Swapping side chains on a nanobody against a bacterial antitoxin

The target is a bacterial antitoxin of the prevent-host-death family, from a type II toxin-antitoxin system. Its sequence may be just one domain: MDQLEHAARRGQRVALSRRGSEFVVVALRVTAQDRHDVLIGRLPMTGEELTFRLDQIDSFQVVG

The site spans helix, strand and loop, with acidic side chains alongside hydrophobic ones. The binder is a nanobody, numbered sequentially rather than by an antibody scheme, with binding loops CDR1, CDR2 and CDR3.

Starting design: QVQLVESGGGVVQPGRSLRLSCAASGFGSIISNMGWYRQAPGKQRELVARIARYSGEANYADSVKGRFTISRDNSKNTMYLQMNSLKPEDTAVYYCAARGLYSGSRSKEHWGQGTQVTVSS

Co-folded model of the target and the binder:
Amino acid sequence: MDQLEHAARRGQRVALSRRGSEFVVVALRVTAQDRHDVLIGRLPMTGEELTFRLDQIDSFQVVG
Amino acid sequence: QVQLVESGGGVVQPGRSLRLSCAASGFGSIISNMGWYRQAPGKQRELVARIARYSGEANYADSVKGRFTISRDNSKNTMYLQMNSLKPEDTAVYYCAARGLYSGSRSKEHWGQGTQVTVSS
Repeated sequence: MDQLEHAARRGQRVALSRRGSEFVVVALRVTAQDRHDVLIGRLPMTGEELTFRLDQIDSFQVVG
Repeated sequence: QVQLVESGGGVVQPGRSLRLSCAASGFGSIISNMGWYRQAPGKQRELVARIARYSGEANYADSVKGRFTISRDNSKNTMYLQMNSLKPEDTAVYYCAARGLYSGSRSKEHWGQGTQVTVSS
């Protein structure tokens, strides 16, 4: 099982860098959206869902 | 670590077909996309085809569009390149490559050792 998919199944937080910008989100799912592979995550403070193209993620860390 | 093993290369006549396979294995195997590259003698390595894991979106070099088809079997972590209507200009070492995403580090590019494809009469 892929580490991002595993984090999403367990609702873990992920710190990630997308094109040099850093985010901390609750991982929700890894899926296809609009012909792109994406991670969908939720900002813990606001509940806003964000979409991250996997090809734009430079690094990530599962943080809990 | 991700390890990539190519197979399926050989010597064939122009107009014939070959199918290349690339098996991916290893720890931390979030392989966000995979692709085939080729390098002819004296030339730079060039992208041939790339495929996304979840969407299945494929991209091809102009020189192979309509002749080559990339596909992926995610249950086996294996990628294929079906090469039809082969031309002498397709002669090269073909490499599979994959971008691995790992918790706690930057993404990494992984490369196979290459498989020779020779198209000649």

All structures and effects described here are a model's predictions, plausible but untested by experiment. Each step makes one or more swaps in the parent, the best design so far.

1. Is there any binding benefit from Ala52→Lys? Prediction: no benefit, no harm. In CDR2, alanine only grazes target Asp37, while lysine hydrogen-bonds to target His36 and the Arg35 backbone. Losses elsewhere may offset this: binder Ser32 leaves target Leu54, and binder Ser55 loses its bond to that same backbone. The parent stays.

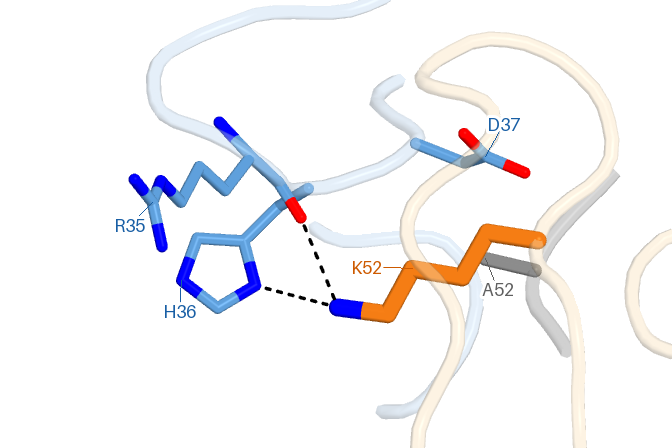
Ala52→Lys, with the old side chain gray, the new one orange, and target Arg35, His36 and Asp37 blue. Here and below, any dashes link polar atoms that lie close in one sampled model; some don't hold up in repeat predictions, and the text doesn't count them.

2. Does the variant with Gly28→Asn, Ser29→Gly and Ser32→Glu bind more strongly? Prediction: yes, it appears to, and it becomes the parent. In CDR1, positions 28 and 29 hardly engage the target before or after. Glu32 keeps serine's contact with target Leu54 and adds Asp55, despite the like charge of target Asp37 nearby. Binder Leu101 also gains target Ile57. Broader packing may help, but no swap can be credited alone.

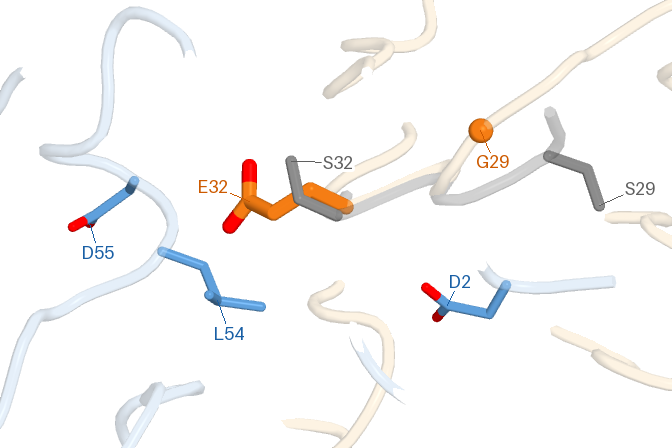
Ser32→Glu and Ser29→Gly, with target Asp2, Leu54 and Asp55.

3. How does the variant with Ala52→Lys and Glu57→Ala compare with the parent? Prediction: it binds more tightly, and both swaps carry forward. Lys52 makes the hydrogen bonds seen in step 1 and now a salt bridge to target Asp55. Ala57 rests against target Arg35 as glutamate did, and the backbone of binder Ala58 bonds to that arginine. Lysine alone was neutral earlier, so the gain may reflect its new surroundings, the removal of an acid near an acidic site, or both.

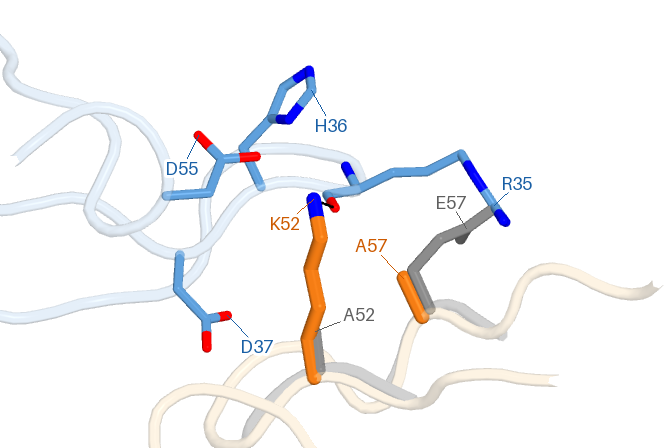
Ala52→Lys and Glu57→Ala, with target Arg35, His36, Asp37 and Asp55.

4. Any benefit from Ile30→Asn with Arg99→His? Prediction: none, the pair is a liability and is dropped. Asn30 keeps isoleucine's packing and adds hydrogen bonds to target Asp2 and the Gln3 backbone. In CDR3, however, Arg99 bonds to the backbone of target Leu54 and Ile57, whereas histidine makes no lasting contact, perhaps for lack of reach. Binder Lys52 also loses its hydrogen bonds to target Arg35 and His36.

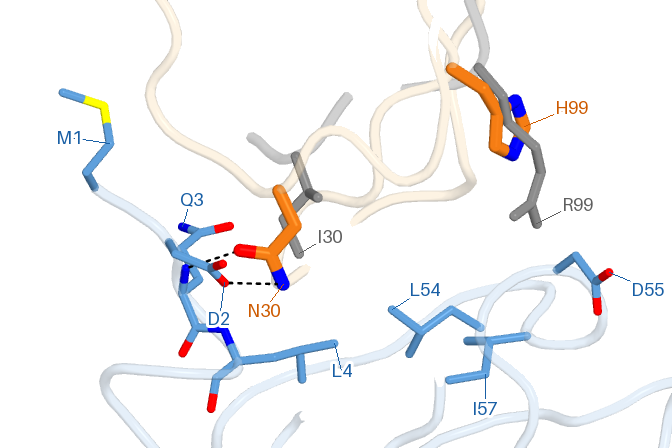
Ile30→Asn and Arg99→His, with target residues including Asp2, Gln3, Leu54 and Ile57.

5. Do Ile30→Val and Ser107→Pro strengthen binding? Prediction: yes, they appear to, and both are kept. Binder Val30 still sits against target Asp2 and Leu4 and adds Phe60, a natural partner for a hydrophobic side chain. In CDR3, Pro107 gives up serine's backbone hydrogen bond with target Asp58, while binder Ser103 gains bonds to target Gln61 and the Val62 backbone. Proline's rigid ring may favor a useful loop shape.

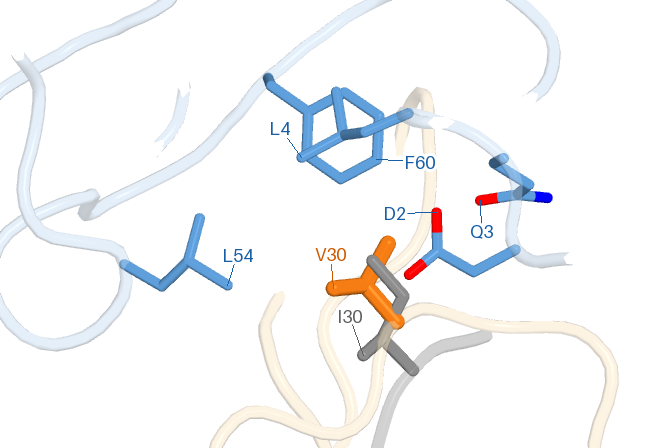
Ile30→Val, with target Asp2, Gln3, Leu4, Leu54 and Phe60.

6. How does binding change with Glu32→Val and Pro107→Ser? Prediction: it is far weaker, so the parent stands. Val32 touches target Asp55 but loses Leu54, and the restored serine does not recover its bond to target Asp58. Removing a like charge beside Asp55 apparently cannot make up for lost packing, a looser loop, or both.

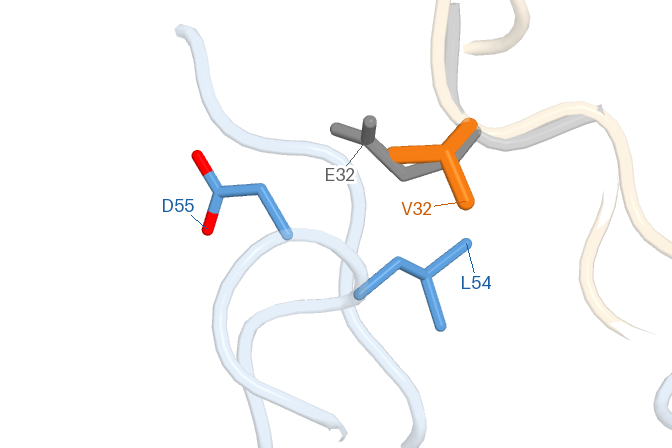
Glu32→Val, with target Leu54 and Asp55.

7. Is anything gained from Asn28→Thr with Lys52→Phe? Prediction: no, they are a severe liability and are discarded. In the parent, Asn28 only brushes target Gln3, while Lys52 forms a salt bridge with target Asp55 that phenylalanine cannot make. That loss is a plausible cause, but the variant cannot be placed reliably on the target, so its contacts are unknown.

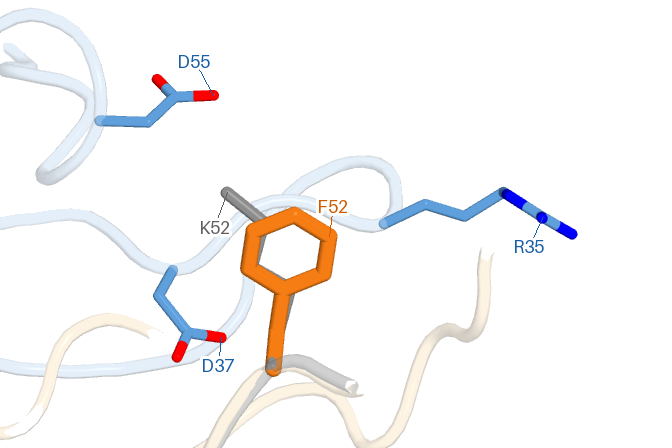
Lys52→Phe, with target Arg35, Asp37 and Asp55.

8. Does the variant with Tyr54→Gly and Tyr102→Asp bind more strongly? Prediction: no, it appears far weaker and is set aside. In CDR2, Tyr54 hydrogen-bonds to target Asp2 and Glu5 and nestles against the target's Val30, Thr31, Ala32 and Asp37. Glycine has no side chain to fill that space. Tyr102, in CDR3, only skims target Gln3 and Phe60. No dependable complex emerges, and either swap could be responsible.

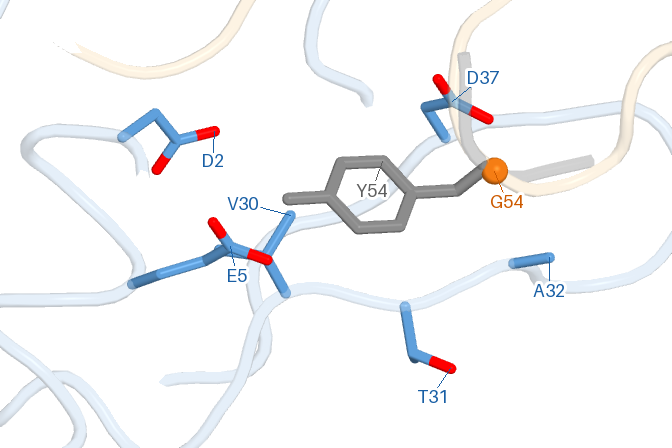
Tyr54→Gly laid onto the parent's pose, with target Asp2, Glu5, Val30, Thr31, Ala32 and Asp37.

9. How does Tyr102→Phe alone compare with the parent? Prediction: it binds far more weakly, so tyrosine stays. Both rings make only glancing contact with target Gln3 and Phe60. The hydroxyl seems to matter, but the contacts do not explain why.

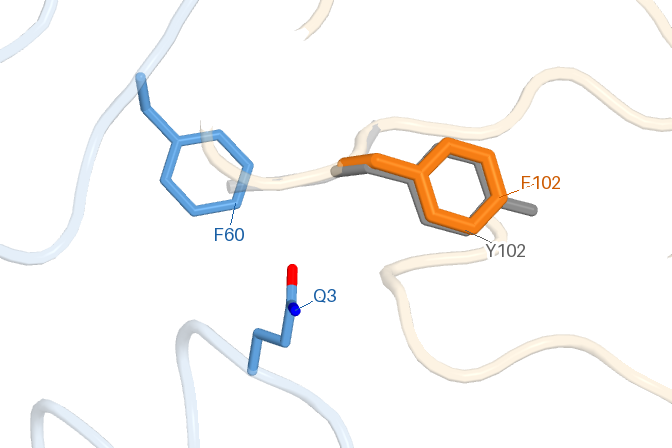
Tyr102→Phe, with target Gln3 and Phe60.

10. Any binding benefit from Gly29→Ala, Arg53→Ile and Tyr54→Trp? Prediction: none, the cost is large and the parent remains. Position 29 stays peripheral, and Ile53 loses arginine's salt bridge to target Asp2. Trp54 retains much of tyrosine's packing but loses target Ala32 and the hydrogen bonds to Asp2 and Glu5. A bulkier ring without a hydroxyl may suit this acidic spot poorly, though its effect is not isolated.

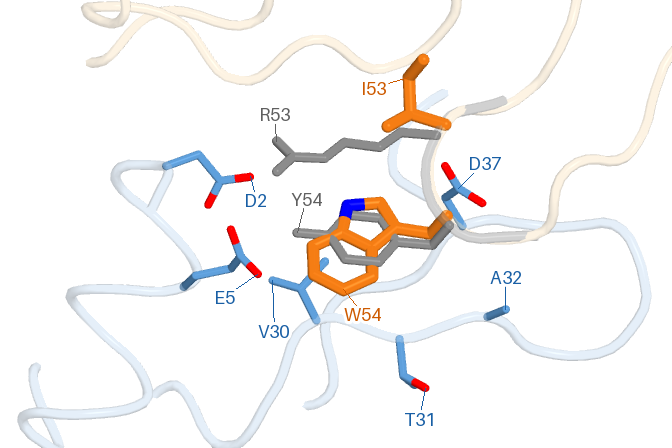
Tyr54→Trp and Arg53→Ile, with target residues including Asp2, Glu5, Ala32 and Asp37.

11. Does the Arg53→Tyr variant bind more strongly? Prediction: no, it appears comparable, and the parent is unchanged. The salt bridge to target Asp2 disappears, while this CDR2 residue's backbone still bonds to target Asp37. The bridge therefore looks dispensable.

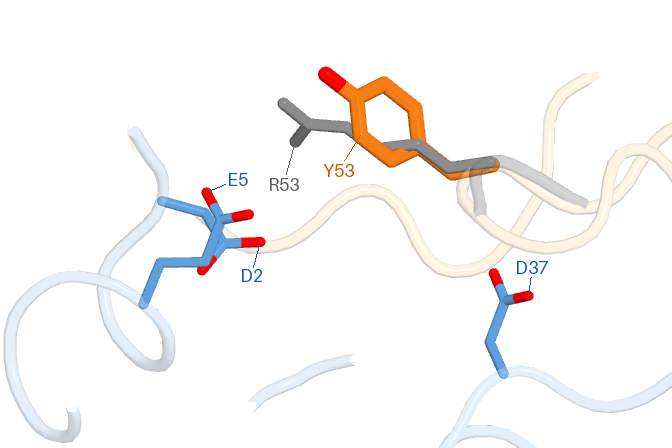
Arg53→Tyr, with target Asp2, Glu5 and Asp37.

12. How does Arg53→Lys compare with the parent? Prediction: it binds more tightly and takes over as parent. Lysine also loses the bridge to target Asp2 and keeps the backbone bond to Asp37, so the contacts do not explain its advantage. A smaller, still positive side chain might suit the acidic surroundings.

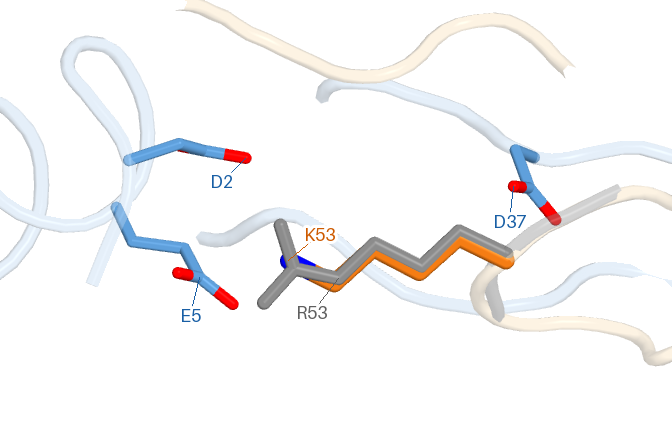
Arg53→Lys, with target Asp2, Glu5 and Asp37.

13. Is there a benefit from Lys52→Tyr with Tyr102→Trp? Prediction: no, they are a major liability and neither is kept. Tyr52 trades the salt bridge with target Asp55 for a faint touch on Asp37, and binder Ala58 loses its bond to target Arg35. Trp102 is as marginal at the interface as tyrosine, but step 9 warns against assuming it is harmless.

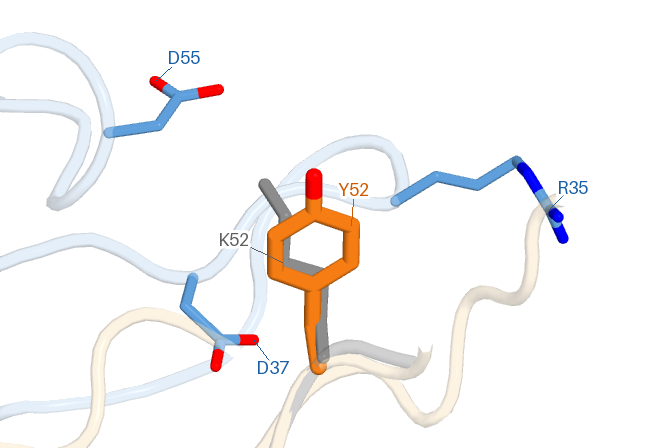
Lys52→Tyr, with target Arg35, Asp37 and Asp55.

14. Do Tyr54→Lys and Ser103→Gly strengthen binding? Prediction: no, it appears much weaker, and the parent holds. The variant's position on the target is too uncertain to read contacts from. Lysine offers charge to the nearby acids but probably cannot reproduce tyrosine's ring packing. Glycine removes the serine side chain that meets target Phe60 and bonds to the Val62 backbone.

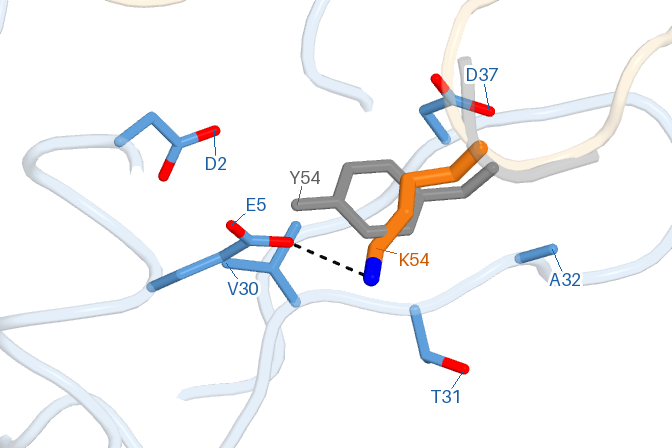
Tyr54→Lys, with target Asp2, Glu5, Val30, Thr31, Ala32 and Asp37.

15. How does the variant with Tyr102→Ala and Gly104→Asn fare? Prediction: it binds far more weakly than the parent and is dropped. Asn104 keeps glycine's backbone bond with target Phe60 and adds packing against Gln61, while position 102 remains on the fringe. Elsewhere, binder Val30 loses target Phe60 and binder Tyr54 loses target Thr31. Given step 9, removing Tyr102 could be enough to explain the decline.

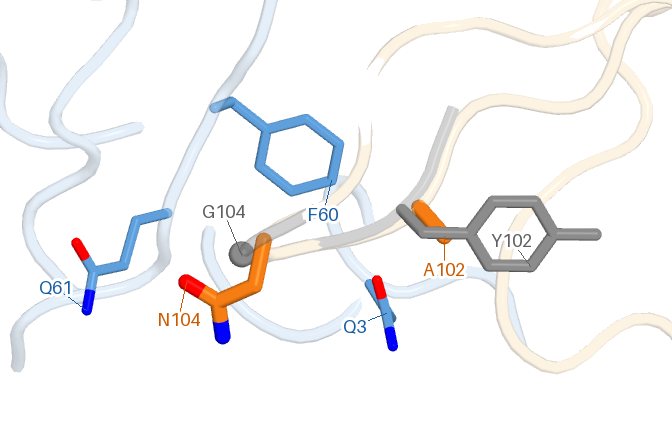
Gly104→Asn and Tyr102→Ala, with target Gln3, Phe60 and Gln61.

16. Any binding benefit from Gly100→Ala? Prediction: yes, a benefit, and the swap is kept. Neither residue holds a stable contact with the target from this CDR3 position. However, binder Asn28 gains a backbone-to-backbone bond with target Gln3, and binder Leu101 settles against target Ile57. Alanine may act indirectly by restricting the loop's flexibility.

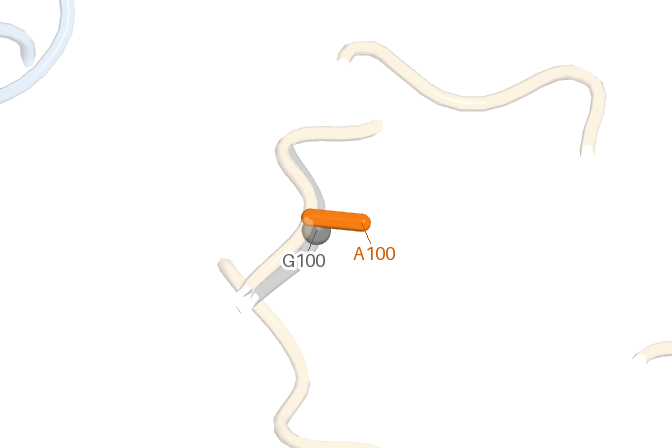
Gly100→Ala, with no target residue close enough to draw.

17. Does the Pro107→Leu variant bind more strongly? Prediction: no, it appears far weaker, so proline stays. Its light touch on target Asp58 vanishes, and target Leu54 exchanges contact with binder Glu32 for binder Val30. So large an effect from so marginal a contact suggests that proline's job is to shape CDR3.

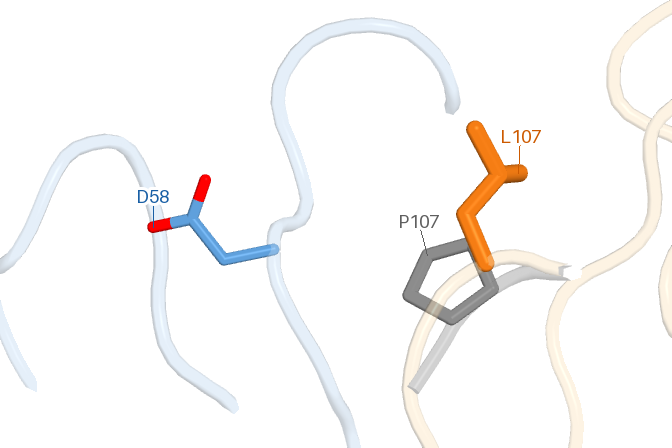
Pro107→Leu, with target Asp58.

The best design overall comes from step 16 and is predicted to bind far better than the start. It carries Gly28→Asn, Ser29→Gly, Ile30→Val, Ser32→Glu, Ala52→Lys, Arg53→Lys, Glu57→Ala, Gly100→Ala and Ser107→Pro.

Final design: QVQLVESGGGVVQPGRSLRLSCAASGFNGVIENMGWYRQAPGKQRELVARIKKYSGAANYADSVKGRFTISRDNSKNTMYLQMNSLKPEDTAVYYCAARALYSGSRPKEHWGQGTQVTVSS

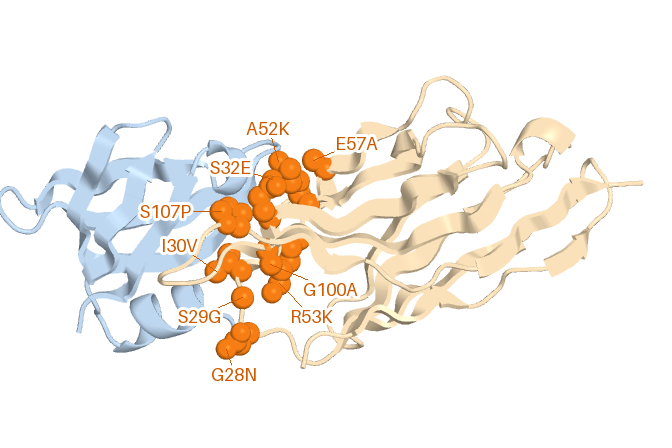
The final complex, with the target pale blue, the binder pale orange and side chains that differ from the start as orange spheres.

What does this target want? In CDR2, the predictions favor tyrosine at 54, which combines ring packing with hydrogen bonds to target Asp2 and Glu5, while the backbone of binder residues 53 to 55 holds target Asp37. They favor lysine at 53, and lysine at 52 facing target Asp55 in combination with alanine at 57.

In CDR1, the favored combinations put a small hydrophobic valine at 30 against target Leu4 and Phe60, and glutamate at 32 against target Leu54, despite its charge. In CDR3, Leu101, Ser103 and Gly104 gather around target Phe60, supplying hydrophobic packing and hydrogen bonds to the target's backbone. The predictions also favor Ala100, Tyr102 and Pro107, though these scarcely meet the target.

The clearest swaps to avoid are Tyr102→Phe and Pro107→Leu, each predicted to be very costly alone. Replacing binder Tyr54 or Arg99, or putting an aromatic ring at 52, also looks unfavorable, although those changes were tried only alongside others.